Mutating a minibinder against a Kocuria hemophore-related protein

The target is a hemophore-related protein from Kocuria: MLPAPAISEARDSPAATGGSGNSADSSDPFGGMAAVTGPLTAAETCEHIDAFRANMPGNVSNDPAGAREAVAQLRSAAPQELSGNLRGMEQVLRNFENGNNPMQAVEGKMTGLTNQCRGLANR

The starting binder has 64 residues: SIEEELFELAKEFARGDPNPDDAWYNFLDFYYDSPELQKEAGKKISTKALWKIFEKALKEVESQ

Every structure and effect on binding described here is a computed estimate, plausible perhaps, but never measured.

What is the expected effect on binding of the binder mutations Asp17Asn and Asp33Ile?

Prediction: Expected to enhance binding, so this variant becomes the current lead. On helix 2, Ile33 trades the aspartate's salt bridge with target Lys109 for packing against target Gln91, and keeps the backbone hydrogen bond to target Asn95. Loop residue 17 has no steady contact in either form, while neighbouring Gly16 loses its backbone hydrogen bond to target Gln116. Nonpolar packing may suit position 33 better than charge, though neither mutation is tested alone.

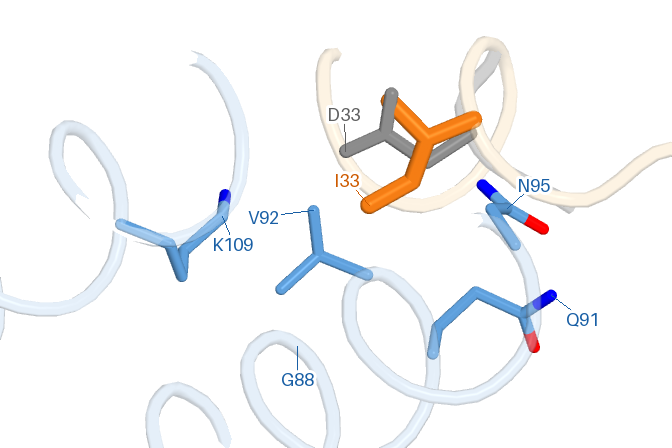
Asp33Ile, with the old side chain in gray, the new one in orange, and target residues including Gln91, Asn95 and Lys109 in blue. The close-ups each come from a single predicted structure, whose polar contacts are dashed; a bond that most other predictions lack is treated as absent in the text.

Would Tyr32Leu with Ile33Glu be a gain or a loss for binding?

Prediction: A large loss, and the current lead stays. Glu33 makes backbone hydrogen bonds with target Gln91 and Asn95 but lacks the isoleucine's packing, and the return of binder Gly16's bond to target Gln116 does not compensate. Residue 32 has no steady target contact either way, so any cost there may lie in the binder's own fold.

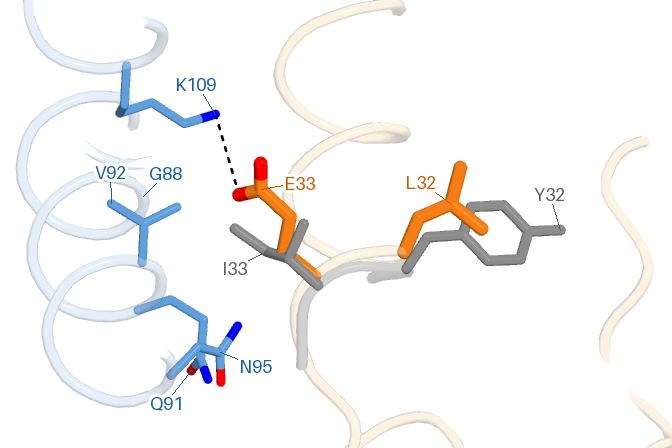
Tyr32Leu and Ile33Glu, with target Gln91, Asn95 and Lys109.

Where does Phe30Leu with Ile33Val belong: stronger binder, weaker binder or no change?

Prediction: A much weaker binder, which is set aside. In the current lead, Phe30 on helix 2 lies against target Arg87, Gly88 and Gln91, and Ile33 also leans on that glutamine. The variant cannot be placed reliably on the target. Glycine leaves a helix surface exposed for a broad ring to cover, and the smaller side chains probably fill this patch poorly.

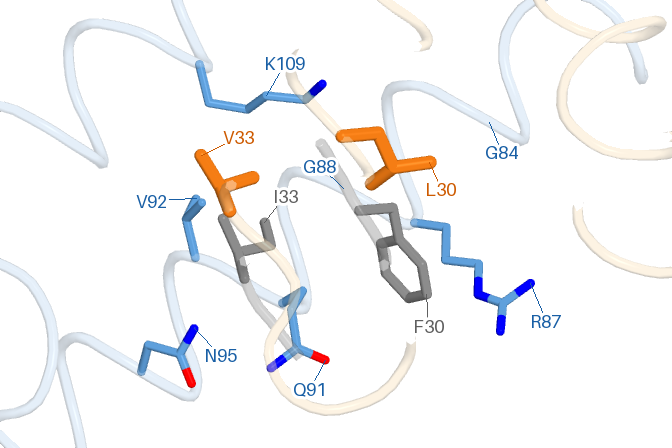
Phe30Leu and Ile33Val, with target Arg87, Gly88, Gln91 and Asn95.

Can I order Pro20Val with Ala49Ile without worrying about losing binding?

Prediction: Yes, binding should improve, and both mutations join the current lead. Neither loop position 20 nor position 49 on helix 4 touches the target steadily before or after, so contacts do not explain the gain. A change in loop shape or internal packing is possible.

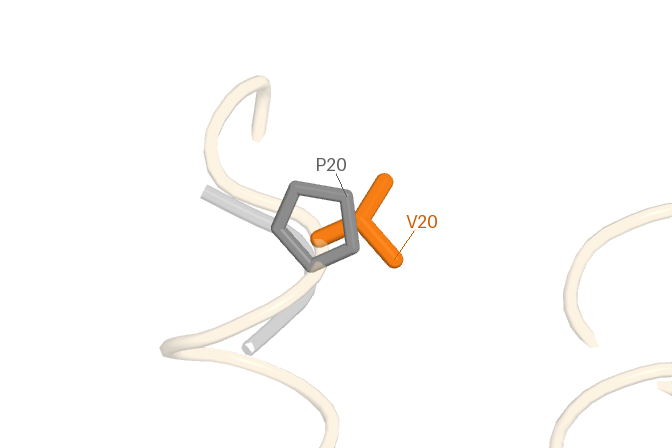
Pro20Val, with no target residue near enough to draw.

How would you characterise the effect of Phe13Tyr with Arg15Lys?

Prediction: Unfavourable: binding suffers, and neither is kept. On helix 1, Tyr13 still rests on target Gly84 and adds a hydrogen bond to its backbone, while Lys15 meets target Gln80 as the arginine does. Binder Ile33 gains packing with target Gly88, but binder Glu12 loses its salt bridge to target Arg75 and its packing with target Arg87. Disturbing Glu12 may outweigh the additions.

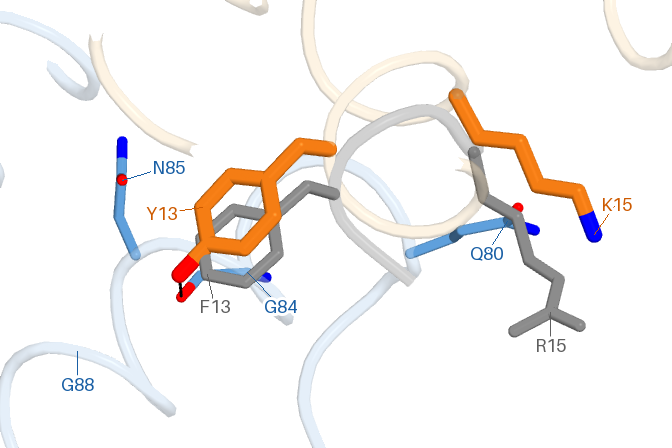
Phe13Tyr and Arg15Lys, with target Gln80, Gly84 and Asn85.

What should Glu12Gln, Phe13Val and Ser34Gly together do to binding?

Prediction: Expected to diminish it greatly, so the current lead stands. Its Glu12 forms salt bridges with target Arg75 and Arg87 and a hydrogen bond with target Ser83, while Phe13 covers target Gly84 and loop residue Ser34 touches target Gln91. No dependable bound arrangement emerges for the variant. Removing the charge, the ring or the serine side chain could each contribute.

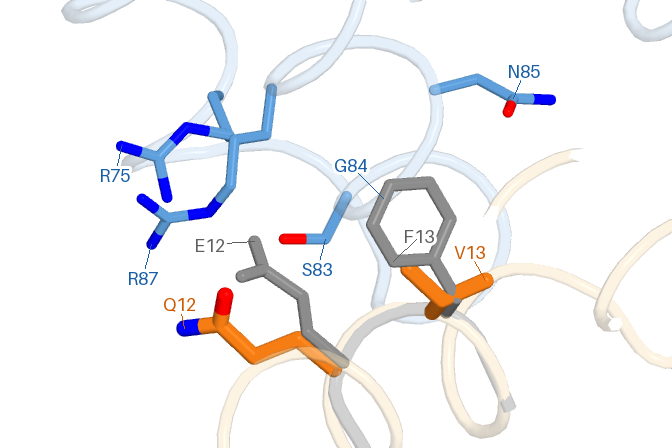
Glu12Gln and Phe13Val laid onto the current lead's pose, with target Arg75, Ser83, Gly84 and Arg87.

Is Glu12Ile with Glu36His a gain or a loss?

Prediction: A large loss, and the pair is dropped. Isoleucine cannot pair with the target arginines that Glu12 engages, and histidine on helix 3 may not reproduce Glu36's hydrogen bond to target Gln91. This is inferred from the old contacts, since the variant's position on the target is uncertain.

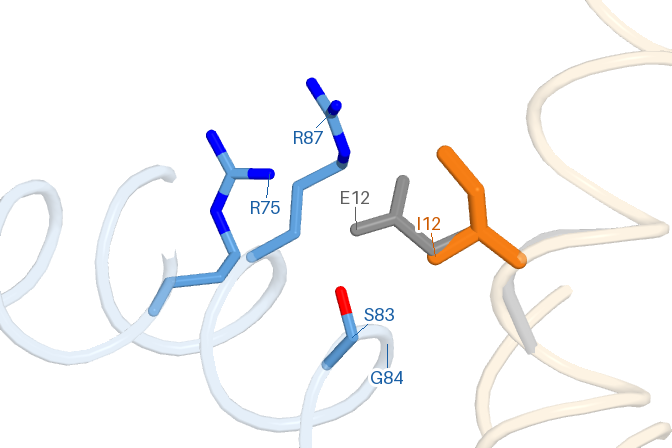
Glu12Ile laid onto the current lead's pose, with target Arg75, Ser83 and Arg87.

Does Phe13Met with Phe30Tyr make a stronger binder, a weaker one or no change?

Prediction: A much weaker binder, so both phenylalanines stay. Their rings lie over target Gly84 and Gly88, whereas the variant has no trustworthy fit. Flexible methionine lacks a flat face, and tyrosine adds a hydroxyl that needs room and a polar partner. Either could spoil the close packing.

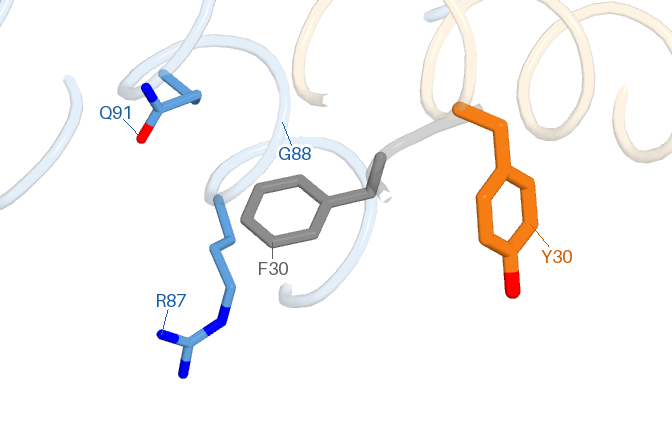
Phe30Tyr, with target Arg87, Gly88 and Gln91.

Can I order Asn26Ser, Asp29Leu and Ile33Phe together without losing binding?

Prediction: No, binding likely drops sharply, and the current lead is unchanged. Along its helix 2, Asn26 packs against and hydrogen bonds to target Asn85, Asp29 pairs with target Lys109, and Ile33 rests on target Gln91. The variant's contacts cannot be assigned with confidence. Leucine removes the charge, serine may be too short, and phenylalanine may be too bulky.

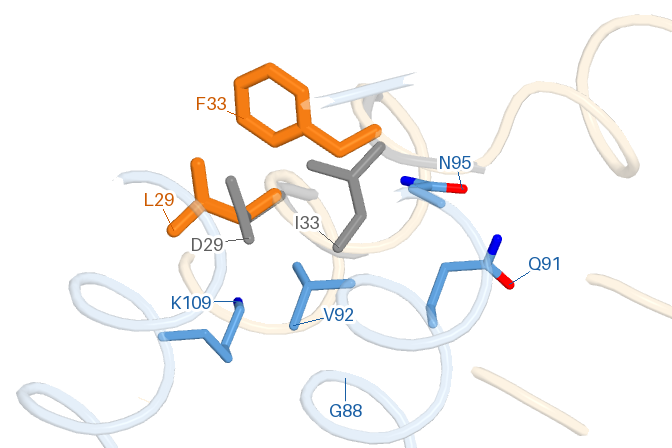
Asp29Leu and Ile33Phe laid onto the current lead's pose, with target Gln91, Asn95 and Lys109.

How does Ile33Glu with Ser34Thr affect binding?

Prediction: Unfavourably: binding suffers, and the variant is left behind. Glu33 makes backbone hydrogen bonds with target Gln91 and Asn95 and further hydrogen bonds with target Asn95 and Asn101, but gives up the isoleucine's packing. Thr34 touches target Gln91 as serine does. Binder Arg15 gains a hydrogen bond to target Gln80, and binder Glu36 loses its own to target Gln91. Exposed hydrogen bonds compete with water, so they may be poor payment for lost packing.

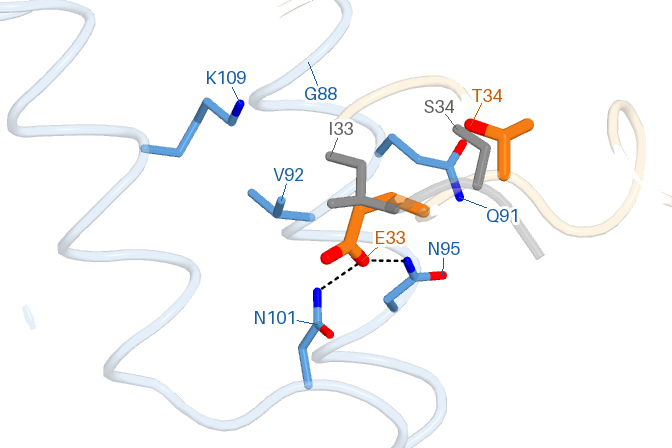
Ile33Glu and Ser34Thr, with target Gln91, Asn95 and Asn101.

What is the expected effect of Glu12Pro with Ser34Thr?

Prediction: Expected to diminish binding greatly, and neither is adopted. The modelled complex becomes unreliable. Proline removes Glu12's salt bridges and its hydrogen bond to target Ser83, and may also distort helix 1. It is the likelier cause, because Thr34 preserves the packing with target Gln91 in the previous variant.

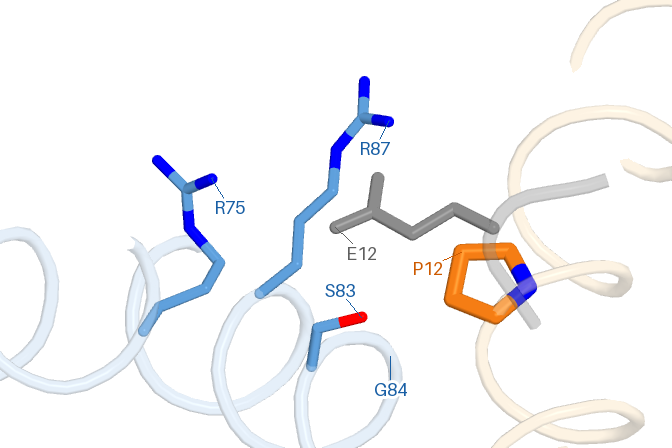
Glu12Pro, with target Arg75, Ser83 and Arg87.

Would Glu3Arg, Ala23Arg and Lys39Arg together be a gain or a loss?

Prediction: A large gain, making this the current lead. These positions, on helices 1, 2 and 3, have no steady target contact before or after. The new contacts come from a binder loop, where Asn17 now packs against target Leu120, and Val20 against target Gln116 and Gly119. The arginines may shift the loop or alter the overall charge balance, but their separate roles are unknown.

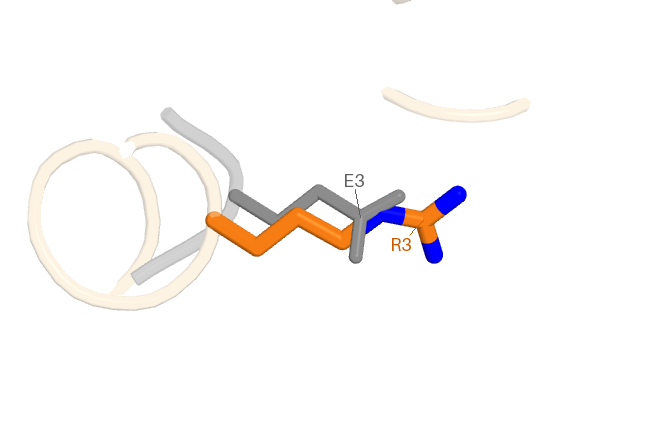
Glu3Arg, with no target residue near enough to draw.

Which bin fits Asp21Arg with Pro35His: stronger binder, weaker binder or no change?

Prediction: A much weaker binder, which is discarded. Loop residue Asp21 hydrogen bonds to target Asn85 and Gln116 and packs against the latter, while Pro35 on helix 3 only grazes target Gln91 and Asn95. The variant finds no convincing placement. A long, positive arginine probably fits badly where the short aspartate sits, although replacing the proline could also reshape the start of helix 3.

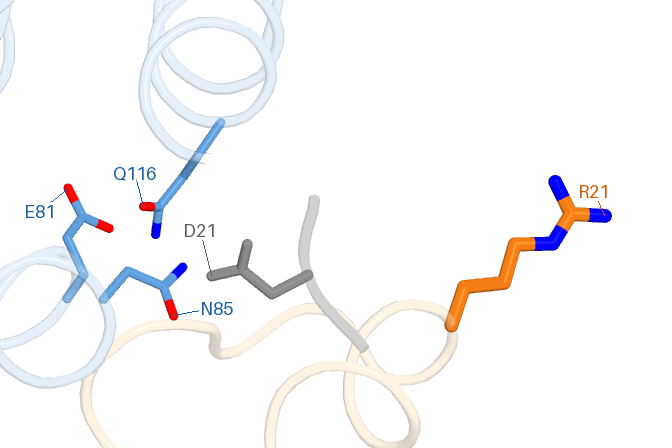
Asp21Arg laid onto the current lead's pose, with target Glu81, Asn85 and Gln116.

Can I order Asp29Glu, Ile33Asp and Glu62Arg together and expect to keep binding?

Prediction: No, binding likely drops steeply, so the current lead remains. Glu29 retains the salt bridge to target Lys109, and position 62 on helix 4 has no steady contact either way. Asp33 makes backbone hydrogen bonds with target Gln91 and Asn95 but loses the packing, and binder Val20 comes away from target Gln116, Gly119 and Leu120. Lost nonpolar contact is a plausible cause.

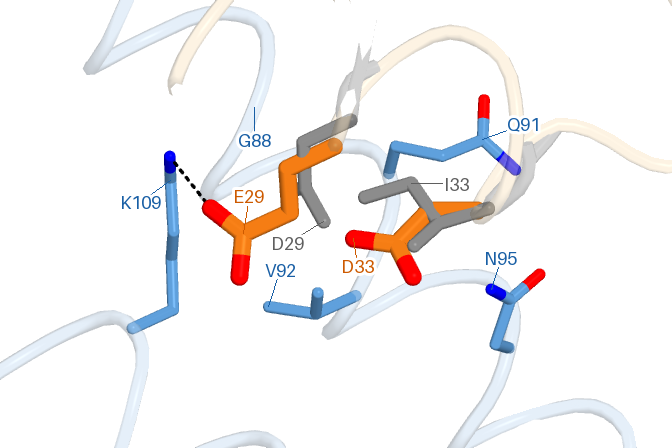
Asp29Glu and Ile33Asp, with target Gln91, Asn95 and Lys109.

How would you characterise Leu9Ile with Glu62Arg?

Prediction: Unfavourable: binding suffers, and neither is carried forward. Ile9 packs against target Arg87 as leucine does, and residue 62 again lacks a steady contact. Binder Asn17 gains packing with target Gln116, but binder Glu12 no longer packs against target Ser83, Gly84 and Arg87. Isoleucine branches closer to the backbone, which may change how helix 1 sits.

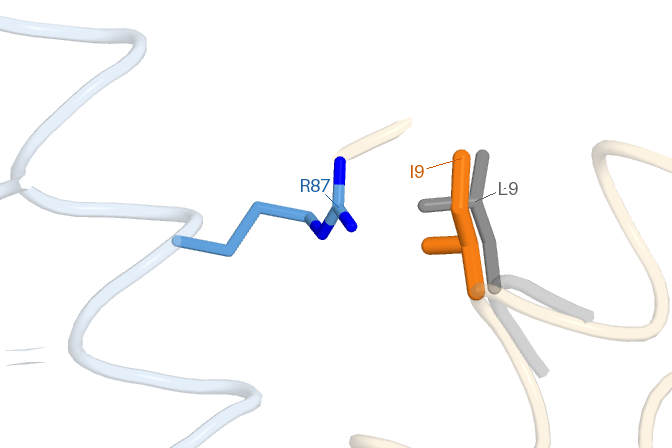
Leu9Ile, with target Arg87.

What should Glu12Leu with Glu36Asp do to binding?

Prediction: Expected to diminish it greatly, and the current lead holds. How this variant would sit on the target is unresolved. Leucine offers target Arg75, Ser83 and Arg87 none of Glu12's polar chemistry, and the shorter Asp36 may fail to reach target Gln91, the hydrogen bond partner of Glu36.

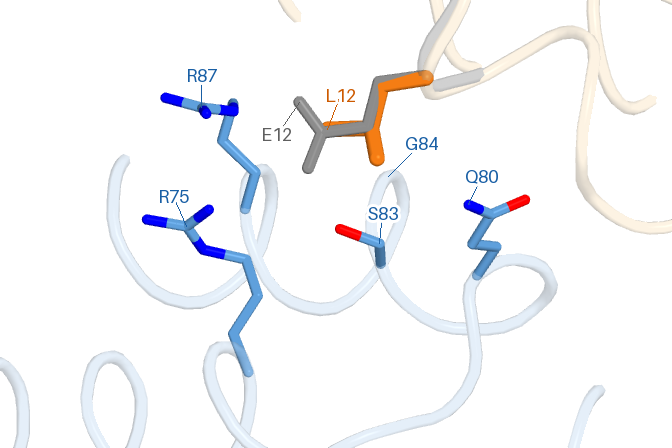
Glu12Leu laid onto the current lead's pose, with target Arg75, Ser83 and Arg87.

Which design comes out best overall?

The design carrying Glu3Arg, Asp17Asn, Pro20Val, Ala23Arg, Asp33Ile, Lys39Arg and Ala49Ile is predicted to bind far better than the start, with a confidently modelled interface.

Its sequence is: SIREELFELAKEFARGNPNVDDRWYNFLDFYYISPELQREAGKKISTKILWKIFEKALKEVESQ

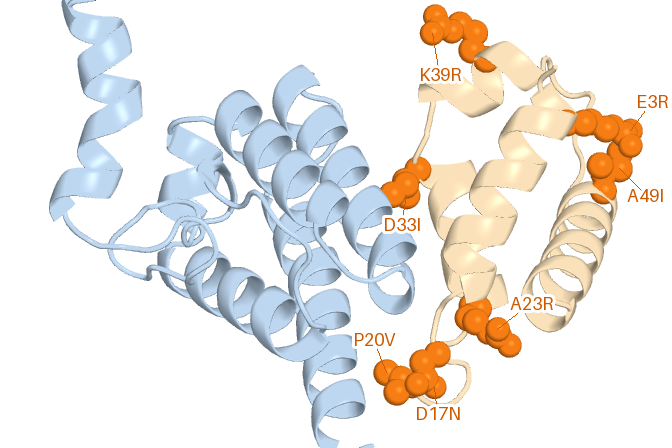
The final complex, with the target in pale blue, the binder in pale orange, and side chains that differ from the start as orange spheres.

What does this target want from a binder?

The predictions favour glutamate at binder position 12, facing target Arg75, Ser83 and Arg87, and phenylalanines at 13 and 30, covering target Gly84 and Gly88. They favour aliphatic packing from Leu9 on target Arg87, Ile33 on target Gln91, and Val20 on target Gln116, Gly119 and Leu120. Polar support comes from Asp21 and Asn26 at target Asn85, an acidic residue 29 at target Lys109, and Ser34 and Glu36 at target Gln91. Arginines at 3, 23 and 39 are favoured as a group, apparently indirectly.

The predictions disfavour variants that neutralise Glu12, alter either of those phenylalanines, put arginine at 21, or replace Ile33 with an acidic, smaller or aromatic side chain, even when new hydrogen bonds appear. Because every variant combines mutations, each preference at a single position remains an inference.